Shaping a minibinder against a ferroxidase

How does a helical protein grip a surface made largely of strands and loops? This site on a ferroxidase from Nematocera mixes nonpolar rings with hydroxyls, charges and backbone groups, so a binder must cover greasy patches while compensating polar atoms for the water they lose.

The target sequence: MNPNDFIATSLIDSVTYETVCSDTLESLCDYFEEVIEETAALKHADVTYGDGVLTVKFGPPHGTYVINRQSPNRQIWLSSPTSGPKRYDFVPNKRTINEGYWLYRHDGMTLHQLLQQEISAIVGRKLDFFALPHSQPPKAD

Our starting binder, 70 residues long: DPNMTPAERDMYIDEEAILGMALAFYKDVRKDPKALAQFISWFVAFAKENGVNYTPEELLKALQERKAAQ

The predicted pose of the binder on its target:
């Protein structure tokens, strides 16, 4: 396979984006389902994922999170009932562009940092969003 | 477009994408006046950060129209 492909074109960036975005949203969906299943107080919560849109309905008083693919911008967008809308850019690792994390440049926080803080508060225990794919910057050398 | 700055790229599609995201959340909060007011305030500010200007009335009207079209 030609190693000189997409770096000079947009097609590789699009394929990489779709892969890392899908990995992120699928892992989040699975983890939310696990968290809700393990949390008796959230027995009415609902998680749906389809067409690049992950919706997590916690019900009152917590509300609904919406996390979705935004392919034209190569972003993930999040709407939080606690802190409002965010948009995240993928920051690839220097050595492996298929690995990285999702950063909101306006506030300097990552997608998984926001979820770690807000969802842990909702469920009343420390969760581990940072164990998921594409969740953290690499450790500094 | 390889000459597009990050800000120009974000602006290019931000309005339609902003309304799509906002519509999903709007459906959740539309019957709670306090939550709706907070939501509108958040999305007006978010749109402005992205170069898309709405008044609160304009955003609410756009969301009402999009919901009615579903």
């Amino acid at each position: 396979m030609n190693p000189n492909d997409f770096i000079a074109t947009s097609l590789i960036d699009s394929v990489t984006y779709e892969t890392v975005c899908s990995d992120t949203l699928e892992s989040l969906c699975d983890y939310f389902e696990e968290v809700i299943e393990e949390t008796a107080a959230l027995k009415h919560a609902d998680v749906t994922y389809g067409d690049g849109v992950l919706t997590v309905k916690f019900g009152p008083p917590h509300g609904t999170y919406v996390i979705n693919r935004q392919s034209p911008n190569r972003q993930i967008w999040l709407s939080s009932p606690t802190s409002g809308p965010k948009r995240y850019d993928f920051v690839p690792n220097k050595r492996t562009i298929n690995e990285g994390y999702w950063l909101y440049r306006h506030d300097g926080m990552t997608l998984h940092q926001l979820l770690q803080q807000e969802i842990s508060a909702i469920v009343g225990r420390k969760l581990d969003f940072f164990a998921l794919p594409h969740s953290q910057p690499p450790k500094a050398d | 477009d390889p000459n597009m700055t990050p800000a120009e790229r974000d602006m290019y599609i931000d309005e339609e994408a902003i309304l799509g995201m906002a519509l999903a959340f709007y459906k959740d909060v539309r019957k709670d006046p306090k939550a709706l007011a907070q939501f509108i305030s958040w999305f007006v500010a978010f749109a402005k950060e992205n170069g898309v200007n709405y008044t609160p009335e304009e955003l609410l009207k756009a969301l009402q129209e999009r919901k009615a079209a579903q």

All structures and outcomes here come from computation rather than measurement, and real binding may differ. Target residues are labelled as such, and all others belong to the binder. Each mutant is built from, and compared with, the best design so far.

Suppose we drop D28L from the panel. Would we miss a better binder?

Result: No, predicted binding is about the same. D28, on the binder's first helix, hydrogen-bonds to target T64 and rests against it. Leucine keeps the contact without the bond, which therefore seems dispensable in this design. We stay with the start.

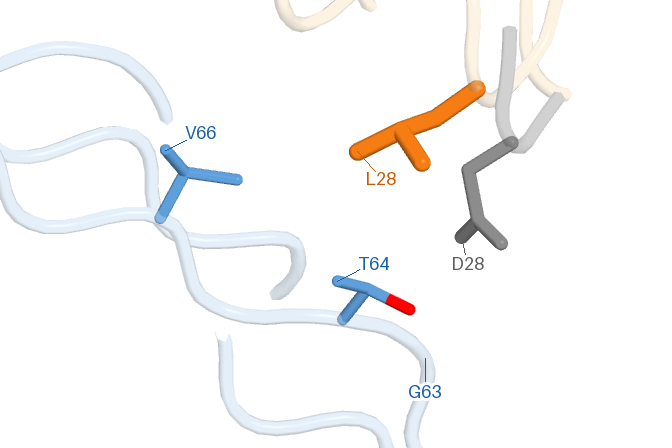
D28L near target G63, T64 and V66, with the old side chain gray, the new one orange and target residues blue. In every panel, a dashed line is a polar contact in that particular model; the text goes by what most predictions agree on, which may be fewer bonds.

Is D10S/W42Y predicted to be the better binder?

Result: No, it is predicted to be worse. D10, on the first helix, forms a salt bridge with target R87, while W42, on the second, lies along the target loop from P81 to P85. The mutant cannot be placed reliably, and we cannot divide the blame between its swaps.

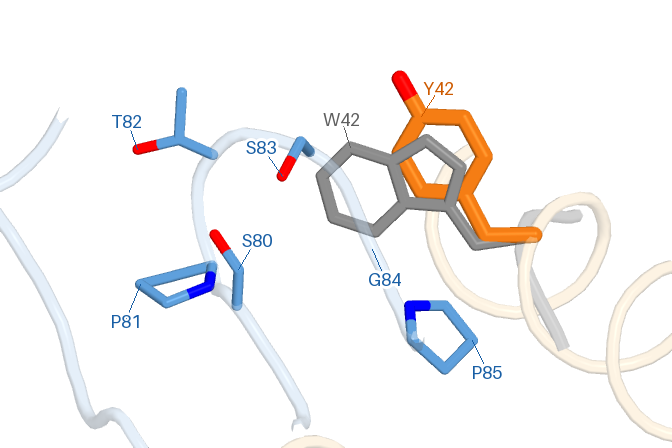
W42Y beside the target loop from S80 to P85.

Does D10E/D28E improve or worsen binding?

Result: Neither, it looks neutral in the prediction. Both acids grow by one carbon. E10 only grazes target N73 and R87, E28 only grazes target T64, and F25 leaves target P81. Apparently the lost salt bridge and hydrogen bond contribute little on balance here.

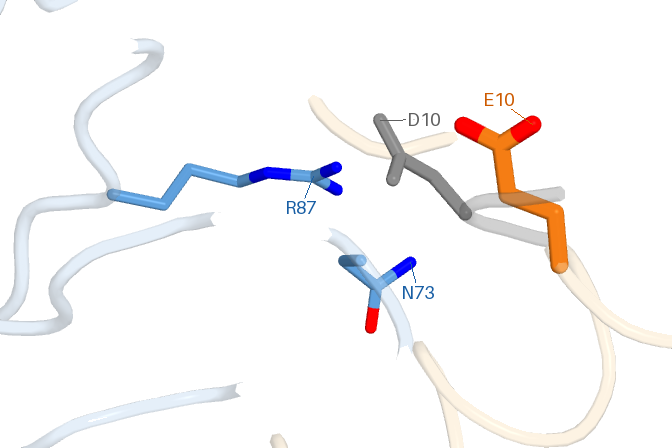
D10E near target N73 and R87, with the old binder laid onto the new pose.

Would ordering W42R give us a better binder than we have now?

Result: Yes, a far better one, by prediction. Where tryptophan presses against the loop, arginine merely brushes target T82 through P85. The binder shifts, bringing D10 against target P72 and letting D14 hydrogen-bond to target Q70 and touch target W77. Perhaps removing the rigid ring lets the first helix settle. We carry W42R forward.

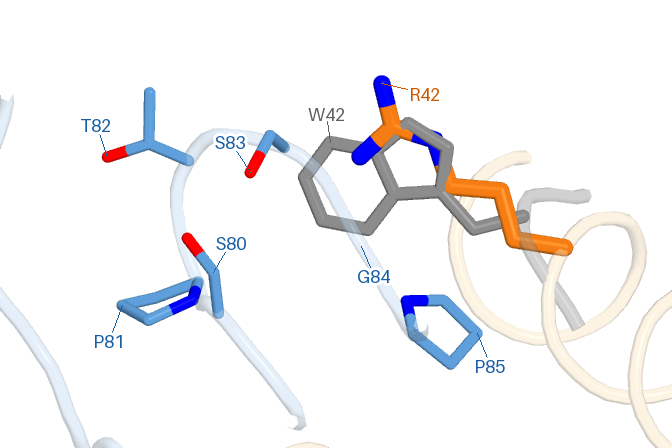
W42R beside the target loop from S80 to P85.

If we leave out D10E/I13V, do we miss a better binder?

Result: No, predicted binding declines. D10 and I13 both lean on target P72, and neither the longer acid nor the shorter valine holds a steady contact. R42 gains hydrogen bonds to the target backbone, but D14 loses its bond to target Q70, and R9 approaches the like charge of target R74. Either swap could be responsible.

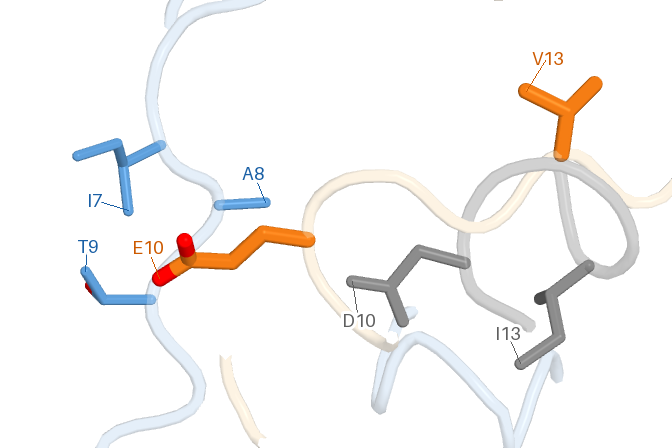
D10E/I13V with target I7, A8 and T9, the old binder laid onto the new pose.

Should we expect D28V to be the better binder?

Result: No, it is predicted to be far worse. D28 now touches target G63 and hydrogen-bonds to both the backbone and side chain of target T64. Valine cannot make those bonds, and no dependable pose emerges. Why was leucine tolerated earlier? The shifted binder may rely more on this anchor, or valine's branching near the backbone may suit the helix poorly.

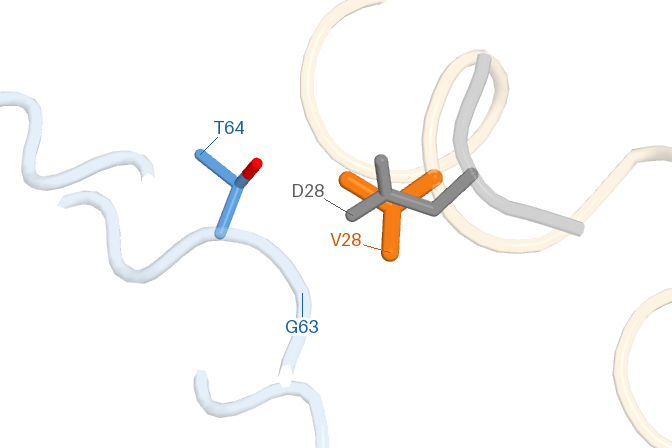
D28V near target G63 and T64, laid onto the earlier design's pose.

Can you tell whether M21F helps or hurts binding?

Result: It hurts predicted binding. M21, on the first helix, lies across target strand residues V66, W77 and S79. Phenylalanine trades target V66 for target N68 and L78, and the binder moves, losing the D10 and D14 contacts that came with W42R. A flexible chain probably fits here more easily than a rigid ring.

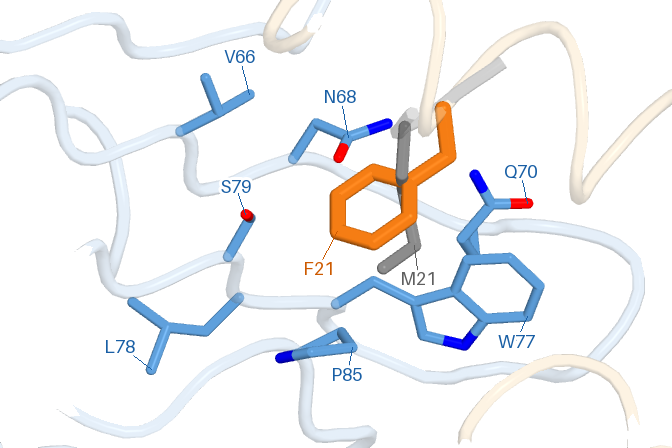
M21F among target V66, N68, W77, L78 and S79, with the old binder laid onto the new pose.

Would ordering F46I get us a better binder?

Result: No, the prediction is a far worse one. From the second helix, F46 spans target W77, P85, K86 and R87. Isoleucine leaves the binder's placement uncertain. Since it too is hydrophobic, the ring's reach and flat face probably matter.

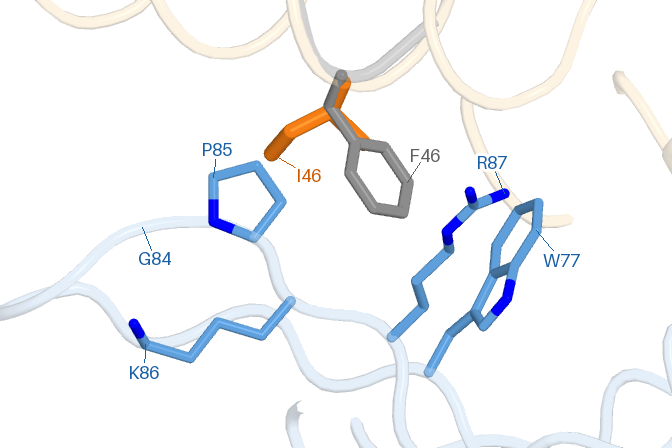
F46I near target W77 and G84 through R87, laid onto the earlier design's pose.

Say we strike I13T from the panel. Have we passed up a better binder?

Result: No, predicted binding falls sharply. I13 rests on target P72, whereas the smaller, more polar threonine finds no lasting partner. D10, M21 and D28 each lose a contact too, suggesting that this small hydrophobic patch helps seat the whole first helix.

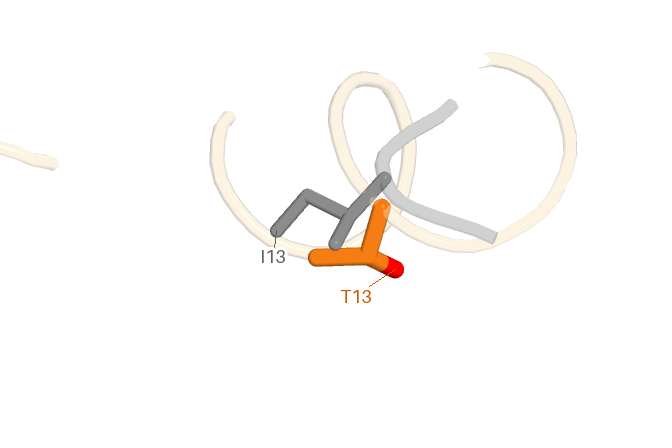
I13T, with the old binder laid onto the new pose and no target residue close enough to draw.

Is R42Y predicted to bind better?

Result: No, far worse binding is expected. Arginine skims target T82 through P85, while the tyrosine mutant has no trustworthy pose. This fits the idea that a bulky aromatic ring at 42 hinders seating beside the loop.

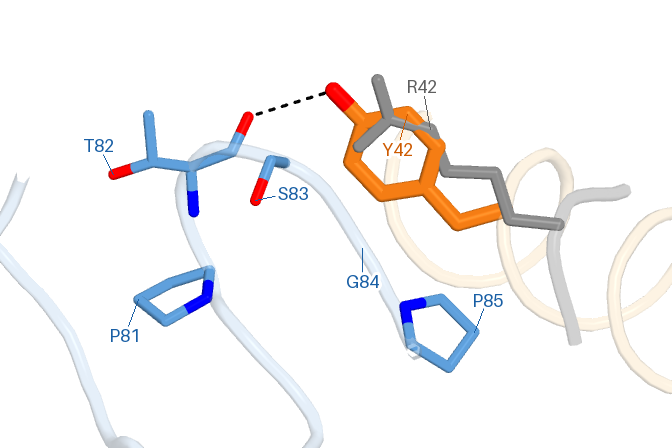
R42Y beside target P81 through P85.

Which way, if either, does A17S move binding?

Result: It greatly worsens predicted binding. A17, on the first helix, sets its methyl group against target W77. The serine mutant gives no reliable structure to inspect, but burying a hydroxyl against that ring could be costly, and serine also favors helices less than alanine does.

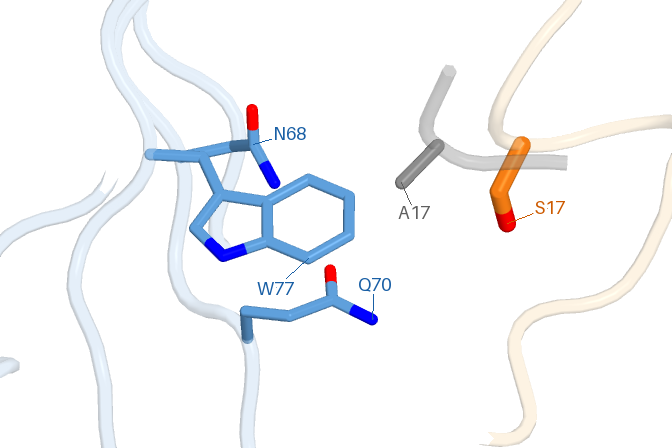
A17S near target N68, Q70 and W77, laid onto the earlier design's pose.

If we order F39Q, do we get a better binder?

Result: Yes, it is predicted to be far better. F39, on the second helix, has no consistent contact with the target. Glutamine lightly meets target S80, P81 and G84, while F25 loses touch with target P81. An amide may suit the loop's polar edge, but such faint contacts do not explain so large a gain. F39Q joins W42R in the best design so far.

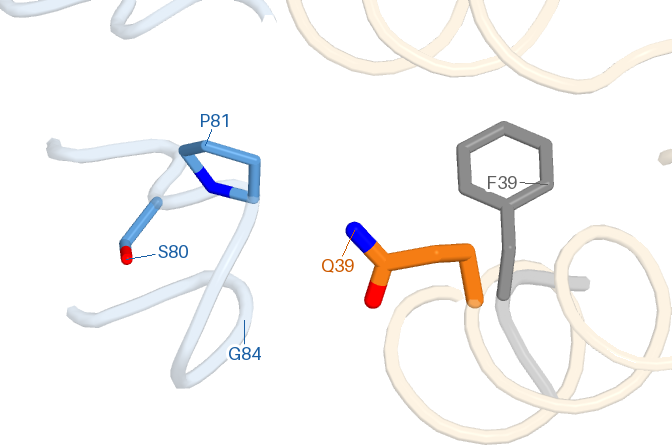
F39Q near target S80, P81 and G84.

Would dropping F46L/E49D mean missing a better binder?

Result: No, computed binding declines steeply. F46 covers target W77 and P85 through R87, whereas E49 hardly reaches target R87 and H106. The mutant's placement is uncertain. Given F46I, we might suspect the missing ring, but this pair does not isolate it.

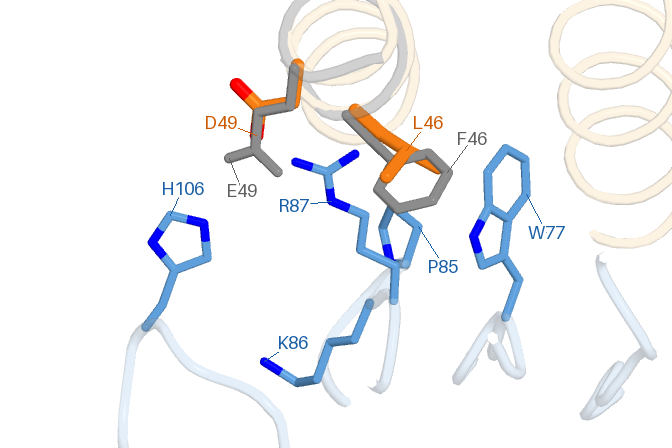
F46L/E49D near target W77, P85, K86, R87 and H106, laid onto the earlier design's pose.

With Q39 in place, is R42W expected to be the better binder?

Result: No, it is predicted to be worse. R42 now hydrogen-bonds to the backbone of target T82 and touches target S83 and G84. Tryptophan lies against target S83 through P85 without that bond. Either the lost bond or the returning bulk could matter, though bulk would also account for the earlier mutants here.

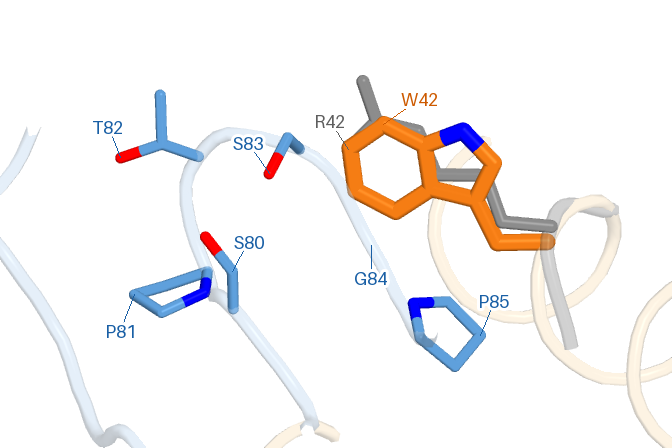
R42W beside the target loop from S80 to P85.

Does D14I/F25Q strengthen or weaken binding?

Result: It strengthens predicted binding. Both swaps are on the first helix. I14 gives up aspartate's hydrogen bond to target Q70, keeps contact with target W77 and adds target P72, putting a nonpolar chain against two rings. Where F25 had no steady partner, Q25 hydrogen-bonds to target S79 and the backbone of target T64, and touches target P81. Both changes make chemical sense, so we carry the pair forward without crediting either alone.

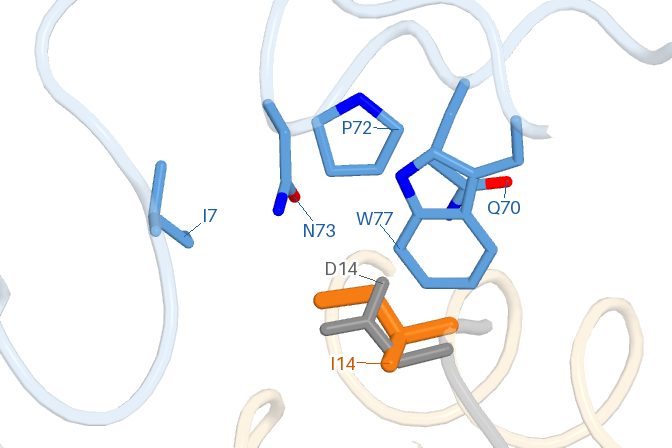
D14I among target I7, Q70, P72, N73 and W77.

Would an order for F46Q improve on our current binder?

Result: No, we should expect a worse binder. Of the ring's contacts, glutamine keeps only target P85. I14 also leaves target W77 and N50 lets go of target R87, losses that a new salt bridge from E49 to target R87 apparently cannot offset.

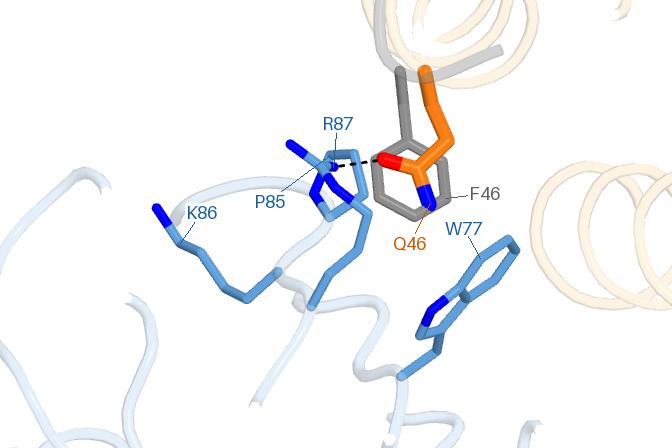
F46Q near target W77, P85, K86 and R87.

Suppose we skip R42G. Would we overlook a better binder?

Result: No, predicted binding is about the same. Glycine loses the hydrogen bond to the backbone of target T82 and scarcely reaches target P85. If having no side chain does about as well, the benefit of W42R probably came mostly from removing tryptophan. We keep R42.

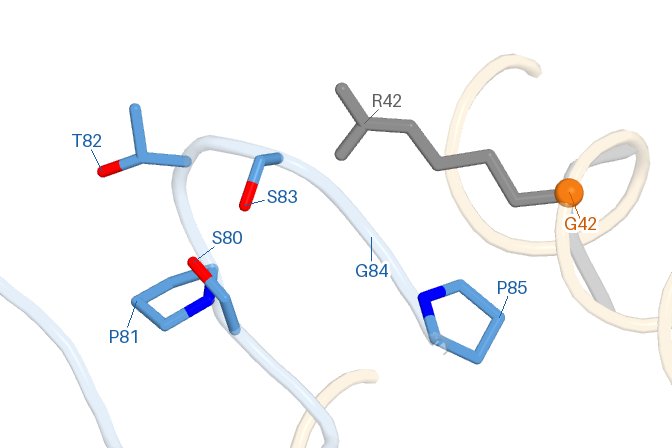
R42G beside the target loop from S80 to P85.

The highest-ranked design in the series carries D14I/F25Q/F39Q/W42R. It has a confidently modelled interface and is predicted to bind far better than the start.

Its sequence: DPNMTPAERDMYIIEEAILGMALAQYKDVRKDPKALAQQISRFVAFAKENGVNYTPEELLKALQERKAAQ

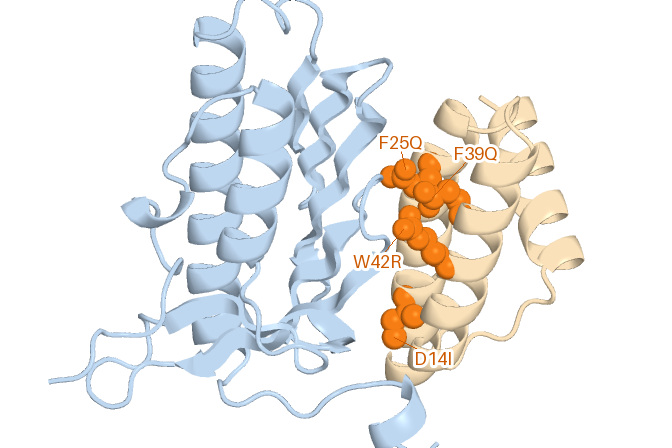
The whole final complex, with the target pale blue, the binder pale orange and the side chains that differ from the start as orange spheres.

So what does this target want? The predictions favor a hydrophobic center around target W77, formed by I14, A17, I18, M21 and F46, with I13 against target P72. Shape seems to matter within it: a small alanine at 17, a flexible methionine at 21 and an aromatic ring at 46.

Around that center, they favor polar side chains: Q25 bonding to target T64 and S79, D28 bonding to target T64, and Q39 near the target loop. Q25 was tested only together with I14, while I18 and N50, which bonds to target R87, were never varied. Position 42 accepts arginine or glycine. The predictions argue against aromatic bulk at 42 or 21, hydroxyl side chains at 13 or 17, valine at 28, and giving up the ring at 46.